The target is ribonuclease H from Clostridia, possibly a single domain of it: MSKKVYAVKEGYDFANDRKVENLILSSWSECEKYVKGVKGAKYKSFLTADEAEKYLNQETGISKEKLMLLPDVFYAYVDGSYNDATGKYSYALVIIRNNVIRYIENGSAEDDSERSIRQIAGELKAAIRSLEYCADNRINEIVIFHDYEGVRQHALGTWSRREKSSQKYYQDYNHIINKYDIKVHFMKVESHTGDLYNEMADELAKYAAHIPIKGVTNKNIVNNTIFVNDTTVKDKLMDIISPENSDNIIILEK

The starting design is a 63-residue minibinder: MSTKEIVKEVMKIIRAYNKGLGEYEKEFEELLERVIIRNKLTLKKAKKVAFGALIIFLLEKRR

The predicted pose of the binder on its target:
Amino acid sequence: MSKKVYAVKEGYDFANDRKVENLILSSWSECEKYVKGVKGAKYKSFLTADEAEKYLNQETGISKEKLMLLPDVFYAYVDGSYNDATGKYSYALVIIRNNVIRYIENGSAEDDSERSIRQIAGELKAAIRSLEYCADNRINEIVIFHDYEGVRQHALGTWSRREKSSQKYYQDYNHIINKYDIKVHFMKVESHTGDLYNEMADELAKYAAHIPIKGVTNKNIVNNTIFVNDTTVKDKLMDIISPENSDNIIILEK
Amino acid sequence: MSTKEIVKEVMKIIRAYNKGLGEYEKEFEELLERVIIRNKLTLKKAKKVAFGALIIFLLEKRR
Repeated sequence: MSKKVYAVKEGYDFANDRKVENLILSSWSECEKYVKGVKGAKYKSFLTADEAEKYLNQETGISKEKLMLLPDVFYAYVDGSYNDATGKYSYALVIIRNNVIRYIENGSAEDDSERSIRQIAGELKAAIRSLEYCADNRINEIVIFHDYEGVRQHALGTWSRREKSSQKYYQDYNHIINKYDIKVHFMKVESHTGDLYNEMADELAKYAAHIPIKGVTNKNIVNNTIFVNDTTVKDKLMDIISPENSDNIIILEK
Repeated sequence: MSTKEIVKEVMKIIRAYNKGLGEYEKEFEELLERVIIRNKLTLKKAKKVAFGALIIFLLEKRR
């Protein structure tokens, strides 16, 4: 461990003329680009990437209490999965606003070129699909909750992109946010935190990849009320929820 | 029990706990009625979900 890593909590990207948040960078020269001459920049160096991630991921896991304190913005929980037997990856996104699940999408991806990066391809696809949802619904601000750090780092152009999928992700990300003027916040989700929406996205991705699920979402909703926008969203959730727990999913019409 | 009776009983609990709805009370009652009908809620279930529905209603109003 001969090199420090740099976490930029708040900075500015002069090359793209926009604010940046929650970057992890491998050198000072990269960090300097976002913080030098930037009033109010917030950054810190660490000996390990884990420490840098902890510094940035202060808001892992979303509770109802925290949702009451946050701005009125959309949240997307994204995930991917990979079926070793078929060599196919899957994706899932769960979109929430004001503690109501507004949209769910999952699917299997047919492009075999993504085999080397497995479930990562799905998470990148889900992030793009979330932004396309924003474009289609004239949403100009969203928080993307992700597990794979490359969702943020490839979007912002800070990691090397050797794979065709990450190159395409970078291009698609920047095209969409610039064309539709979408402000994106990235939040890393810590594993095993018990975040219900993160577990939903995980199991919906596994369902789409035909991978057996452990039923963690089904177990967790026994003690929770889940509000969904409409019947279509509820029907999607019922793919991973036992019929006897259907009454814990409440359709809310405005 | 009728839906209107369920709404009446739930609103007793809401009023006892949160007096701050003021002019929005009728609008929240209408939301609650729609939720009860749409989800075929019993009194017991409606009581269980009432505060979640109230929180969502208040979040939608703060914009």

The site centers on the target's hydrophobic V100, F227, I250, I251 and L252, bordered by polar and charged groups. From binder helix 3, V49 and I56 cover much of this patch, while E60 forms salt bridges with target R97 and R102. From helix 2, R38 and N39 meet target I251. All structures and binding effects here come from computation rather than experiment. Each trial mutates the parent sequence, meaning the best binder so far.

## Trial 1: L59Y

Per the model, L59Y probably leaves recognition of the target intact. Leucine and tyrosine both rest against target N98 from helix 3, so the larger ring appears to add little. The parent sequence keeps leucine.

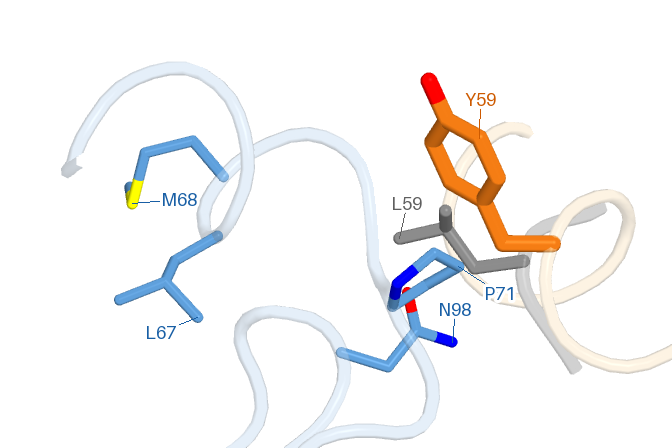
L59Y, with the old side chain gray, the new one orange, and target L67, M68, P71 and N98 blue. Here and below, any dashes link polar atoms that lie close in one sampled model; the discussion ignores those that don't recur across predictions.

## Trial 2: V35A, N39E, I56T, E60I

With V35A, N39E, I56T and E60I in place, predicted binding is far weaker than for the parent sequence. The variant cannot be placed reliably. Binder N39 normally hydrogen-bonds to the backbone of target I251, I56 covers the hydrophobic patch, and E60 pairs with target arginines. Disturbing any of these could be costly.

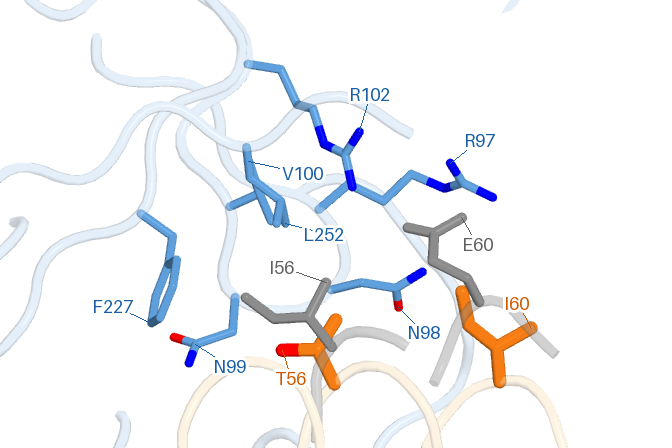
I56T and E60I, laid onto the earlier pose, with target R97, V100, R102 and F227.

## Trial 3: K19P

If K19P is introduced, binding is expected to improve. Neither residue at this loop position makes a lasting contact with the target, so contacts do not explain the gain. Proline restricts the backbone and may steady the loop. K19P joins the parent sequence.

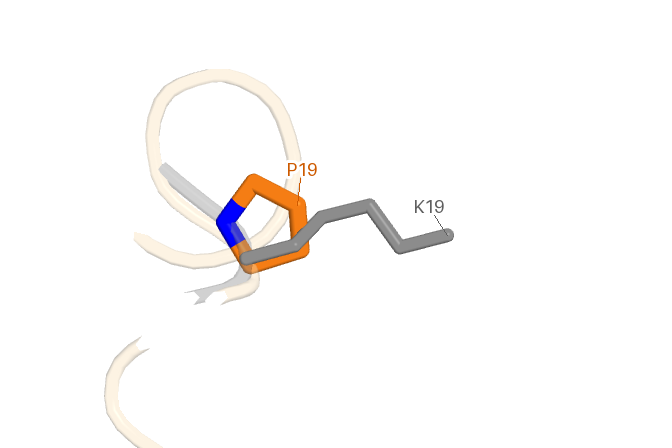
K19P, with the old binder laid onto the new pose and no target residue close enough to draw.

## Trial 4: G52R

The model suggests that G52R impairs recognition. Glycine in helix 3 only grazes target F227, whereas arginine lies against it and hydrogen-bonds to the backbone of target T225. However, the binder shifts, and its R38, K45 and V49 each lose a contact. Making room for arginine seems to cost more than it returns.

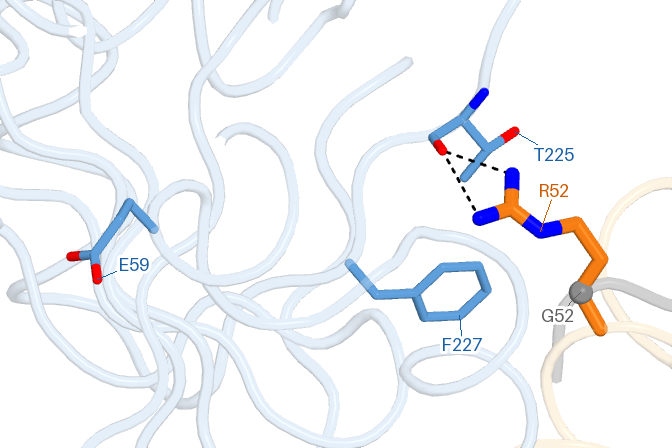
G52R with target E59, T225 and F227.

## Trial 5: V49W, L58I, L59M, R63E

With V49W, L58I, L59M and R63E, computed binding is much weaker, and no dependable pose emerges. Binder V49 fits against target T225 and I250, where tryptophan may be too bulky, although its effect is not isolated. Any benefit from reversing the positive charge of binder R63 near target R97 is outweighed.

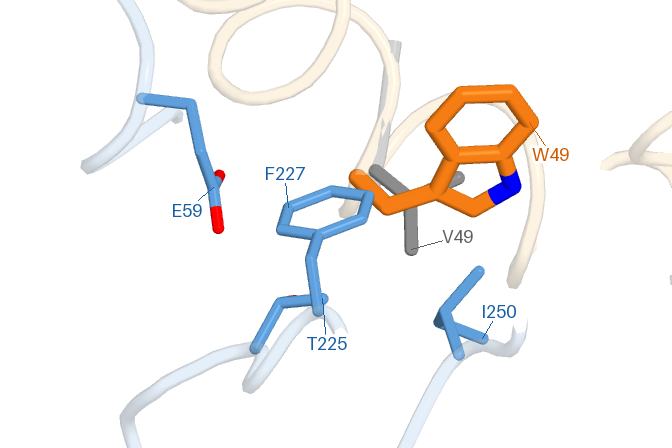
V49W, laid onto the earlier pose, with target T225, F227 and I250.

## Trial 6: R34H, K48R, A53L, R63N

If R34H, K48R, A53L and R63N are introduced, the predicted verdict is improvement. The pose shifts, and two previously unengaged binder positions reach the target. In helix 2, H34 hydrogen-bonds to the backbone of target L252 and K254. In helix 3, R48 does likewise with target V222 and N223, a role suited to arginine's several donor groups, and also leans on N223.

Binder L53 presses against target F227, which alanine hardly reaches. At the binder's tip, N63 touches target D72 and removes a positive charge near target R97. Each change is plausible, but none can be credited alone. All four enter the parent sequence.

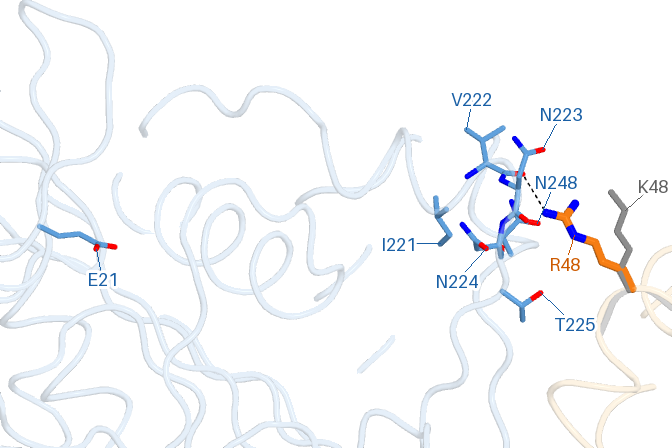
K48R with target V222, N223, N224 and T225.

## Trial 7: K45R, G52F, I56T, L59K

Per the model, K45R, G52F, I56T and L59K together probably impair recognition severely. Binder F52 gains packing against target T225 and F227, but the smaller, polar T56 only skims the patch that isoleucine covers. Position 45 trades its hydrogen bond to target N248 for contact with D247, while K59 stays against target N98. Lost hydrophobic coverage is one likely contributor.

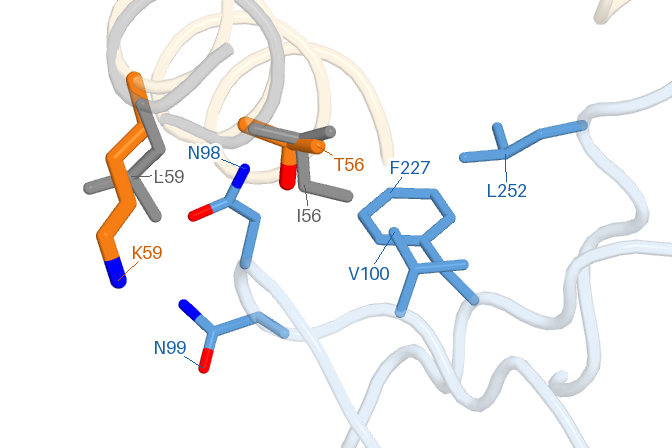
I56T and L59K with target N98, V100, F227 and L252.

## Trial 8: G52S, I56L, E60F, N63Q

With G52S, I56L, E60F and N63Q in place, modelled binding is weaker. Binder L56 keeps isoleucine's partners, S52 meets target T225 and F227, and Q63 hydrogen-bonds to target N98. Phenylalanine at 60, however, gives up glutamate's hydrogen bond to N98 and its salt bridge with target R102, which may outweigh those additions.

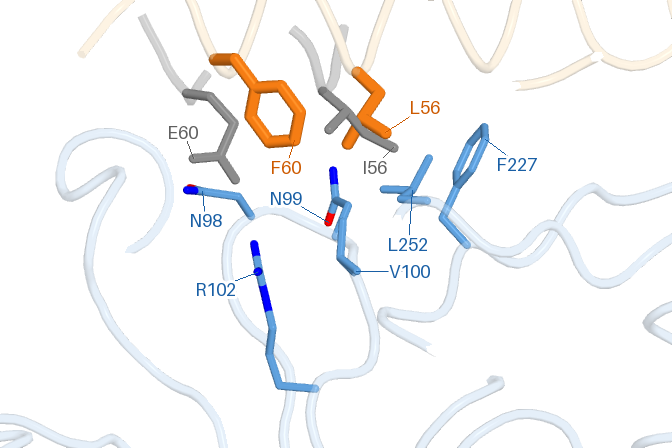
I56L and E60F with target N98, V100, R102 and F227.

## Trial 9: H34Q, R38K, L59F, E60Q

Introducing H34Q, R38K, L59F and E60Q is expected to impair binding. Binder Q34 keeps only part of histidine's backbone bonding, K38 loses arginine's hydrogen bonds to target T231 and E253, and neutral Q60 forfeits the salt bridge with target R102. The broader packing of binder F59 apparently cannot compensate. Even mild-looking substitutions can remove specific polar contacts.

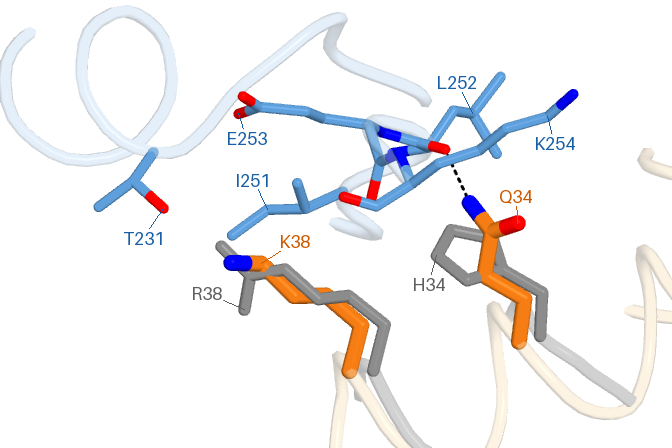
R38K and H34Q with target T231, I251, L252, E253 and K254.

## Trial 10: V35E

According to the model, V35E probably damages recognition badly, leaving no trustworthy pose. This helix 2 valine only brushes target I250 and L252. Glutamate may bury a charge beside those hydrophobic residues or upset the binder's own packing. A light contact does not mean a position is free to change.

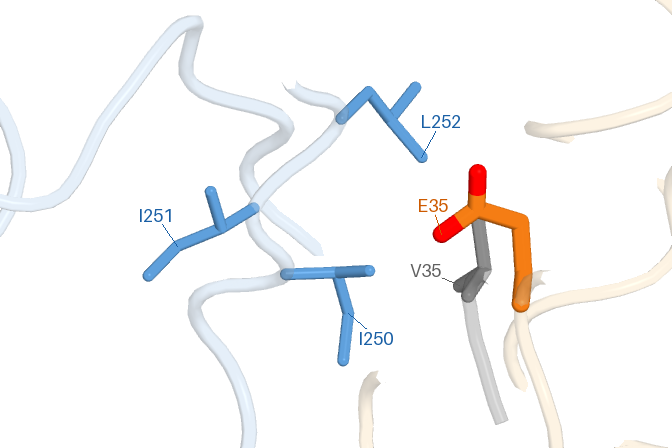
V35E with target I250, I251 and L252.

## Trial 11: G20E

With G20E in place, predicted binding is about the same, and the parent sequence keeps glycine. Neither residue in this loop holds a target contact. Binder R48 stops leaning on target N223 at no evident cost, so that loss alone is a poor explanation when it appears in weaker variants.

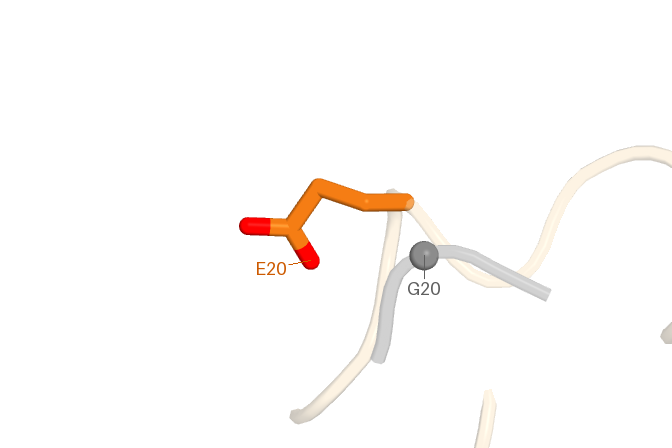
G20E, with no target residue close enough to draw.

## Trial 12: R48E, V49H, L53M, L59I

If R48E, V49H, L53M and L59I are introduced, the computed verdict is severe impairment. The binder adopts a different pose, with H49 and M53 against target L70 instead of F227. Glutamate at 48 cannot donate arginine's hydrogen bonds, and histidine at 49 is more polar than valine, so both may help dislodge helix 3.

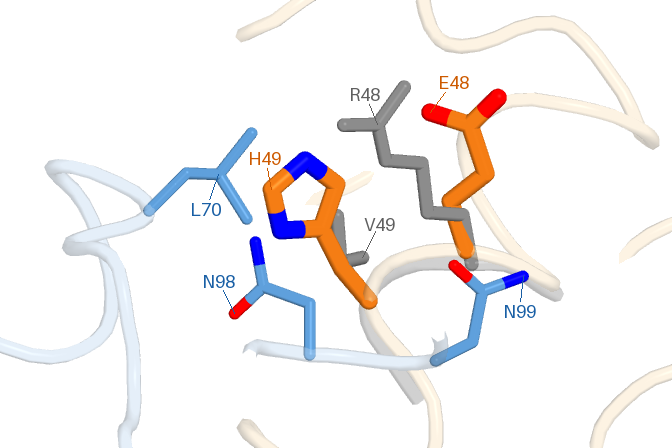
R48E and V49H, with the old binder laid onto the new pose, beside target L70, N98 and N99.

## Trial 13: I56K

Per the model, I56K probably impairs recognition greatly. Lysine still touches target V100 and L252 but loses F227, and binder V49 and L59 also lose packing. This single mutation shows how sensitive position 56 is, most likely because a charged group suits the hydrophobic patch poorly.

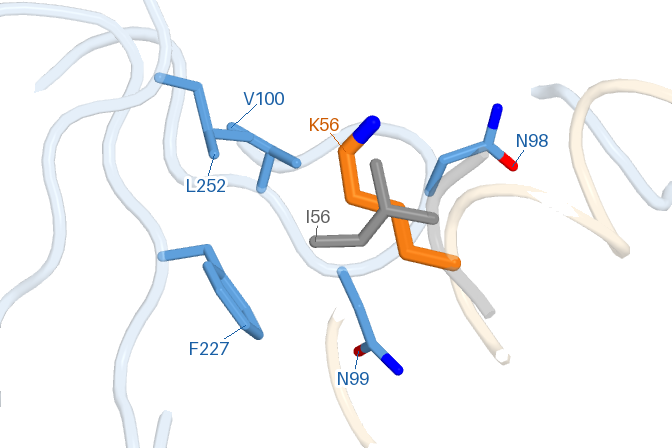
I56K with target V100, F227 and L252.

## Trial 14: L59Y

With L59Y in the current parent sequence, predicted binding is weaker. Tyrosine now lies against target P71 instead of N98, and binder I56 loses contact with target L252, despite gaining a backbone hydrogen bond to N98. The same mutation is neutral in trial 1, so the intervening changes may have altered the room available to the ring.

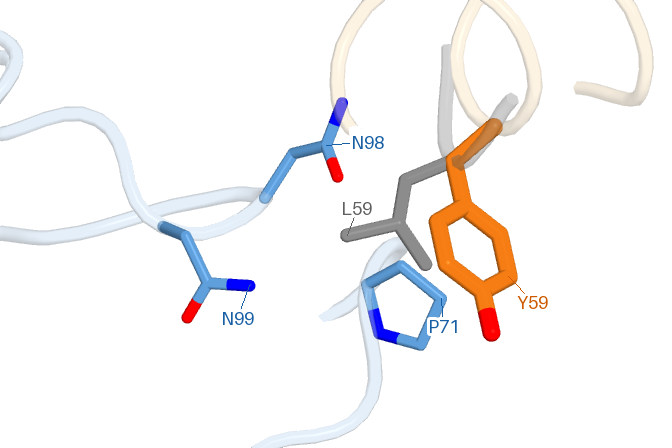
L59Y with target P71, N98 and N99.

## Trial 15: H34E, G52D, L59E, E60D

If H34E, G52D, L59E and E60D are made, binding is expected to fall sharply. Binder E34 lets go of the target backbone, D52 sets a charge against target F227, and E59 hardly reaches target N98. Binder D60 still hydrogen-bonds to N98 but loses the salt bridge with target R102, suggesting that this contact needs glutamate's length as well as its charge.

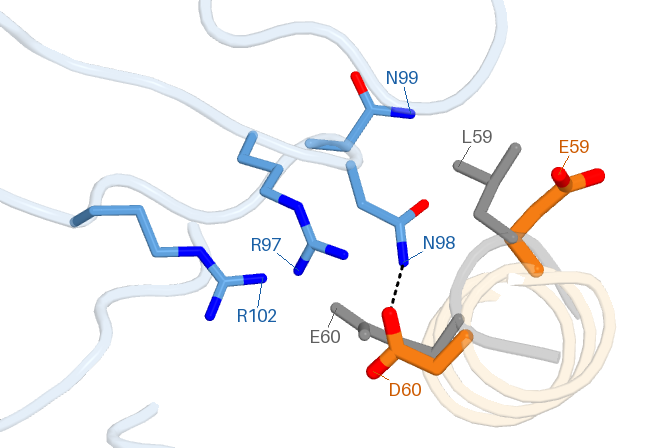
E60D and L59E with target R97, N98, N99 and R102.

## Trial 16: L41F

The model indicates that L41F probably impairs recognition. Leucine in this binder loop sits lightly beside target I250, and phenylalanine makes fuller contact. Binder K45 also gains a hydrogen bond to the backbone of target D247, while R48 loses its packing against target N223. These contacts do not clearly explain the decline.

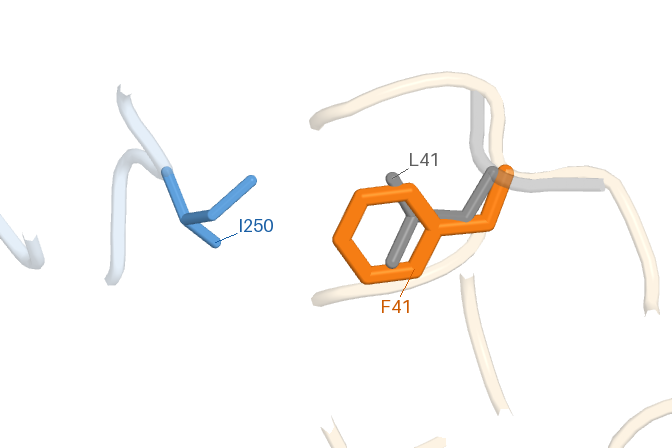
L41F with target I250.

## Trial 17: L41W

With L41W in place, modelled binding is far weaker. Tryptophan also settles against target I250, but now binder V49 loses both I250 and F227. The trend from leucine through phenylalanine to tryptophan suggests that bulk here interferes with the seating of helix 3.

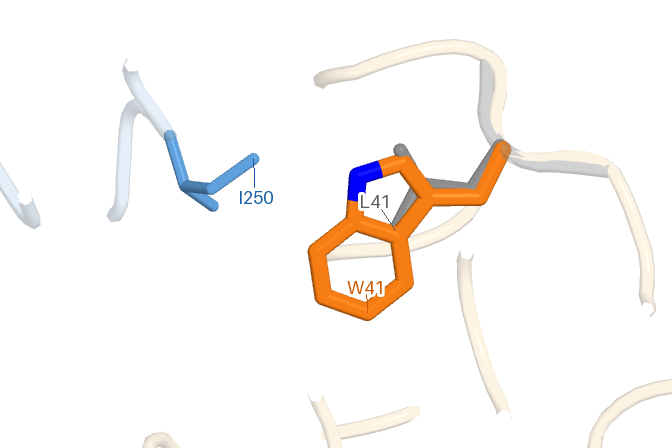
L41W, with the old binder laid onto the new pose, beside target I250.

## Trial 18: N39Y, G52L, L53V, L59Q

If N39Y, G52L, L53V and L59Q are introduced, the prediction is a large loss of binding. Without a reliable pose, only the old contacts offer clues. Tyrosine may break the hydrogen bond from binder N39 to target I251, while enlarging position 52 and shrinking 53 may spoil the fit around target F227.

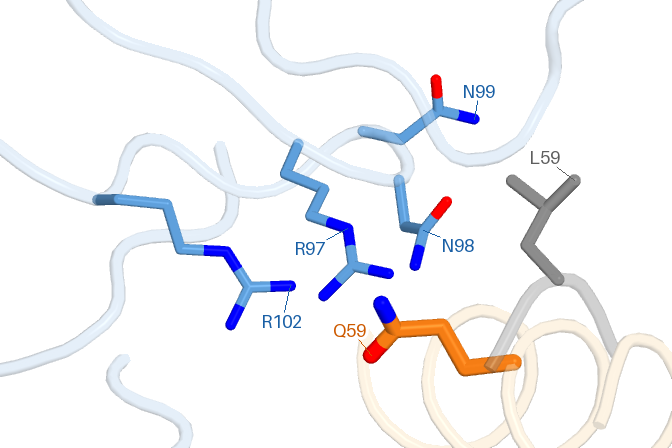
L59Q, laid onto the earlier pose, with target R97, N98, N99 and R102.

## What the target wants

The best design comes from trial 6 and carries K19P, R34H, K48R, A53L and R63N. It is predicted to bind far better than the start, with a confidently modelled interface.

Its sequence is: MSTKEIVKEVMKIIRAYNPGLGEYEKEFEELLEHVIIRNKLTLKKAKRVAFGLLIIFLLEKRN

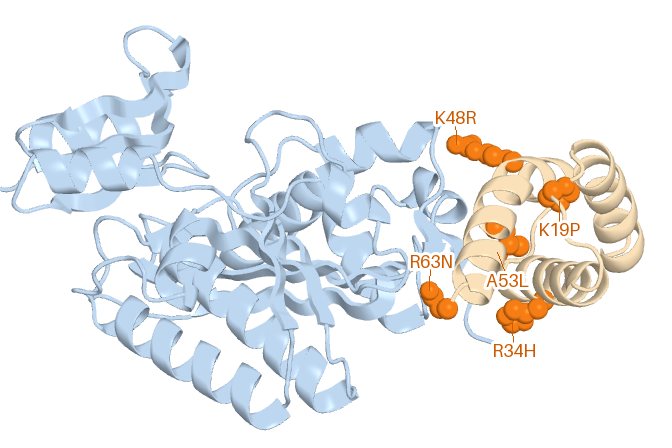
The final complex, with the target pale blue, the binder pale orange, and side chains that differ from the start as orange spheres.

The predictions favor an aliphatic face on helix 3, with binder V49, L53 and I56 gathered around target F227 and extending to V100, I250 and L252. Around that face, they favor polar side chains with the reach to make specific bonds: H34, R38, N39 and R48 to the target backbone, K45 to target N248, and E60 to target N98 and R102. Proline is favored at binder position 19, and a neutral residue at 63 avoids like charge near target R97. Many of these preferences rest on grouped mutations, so they are less certain individually.

Single mutations argue against lysine at binder position 56, glutamate at 35, arginine at 52 and large aromatic rings at 41, while tyrosine at 59 is neutral at best. Every variant that replaces binder G52 fares worse, though most carry other changes. Overall, the predictions favor keeping charge off the hydrophobic patch and avoiding bulk that gains a local contact by unseating its neighbors.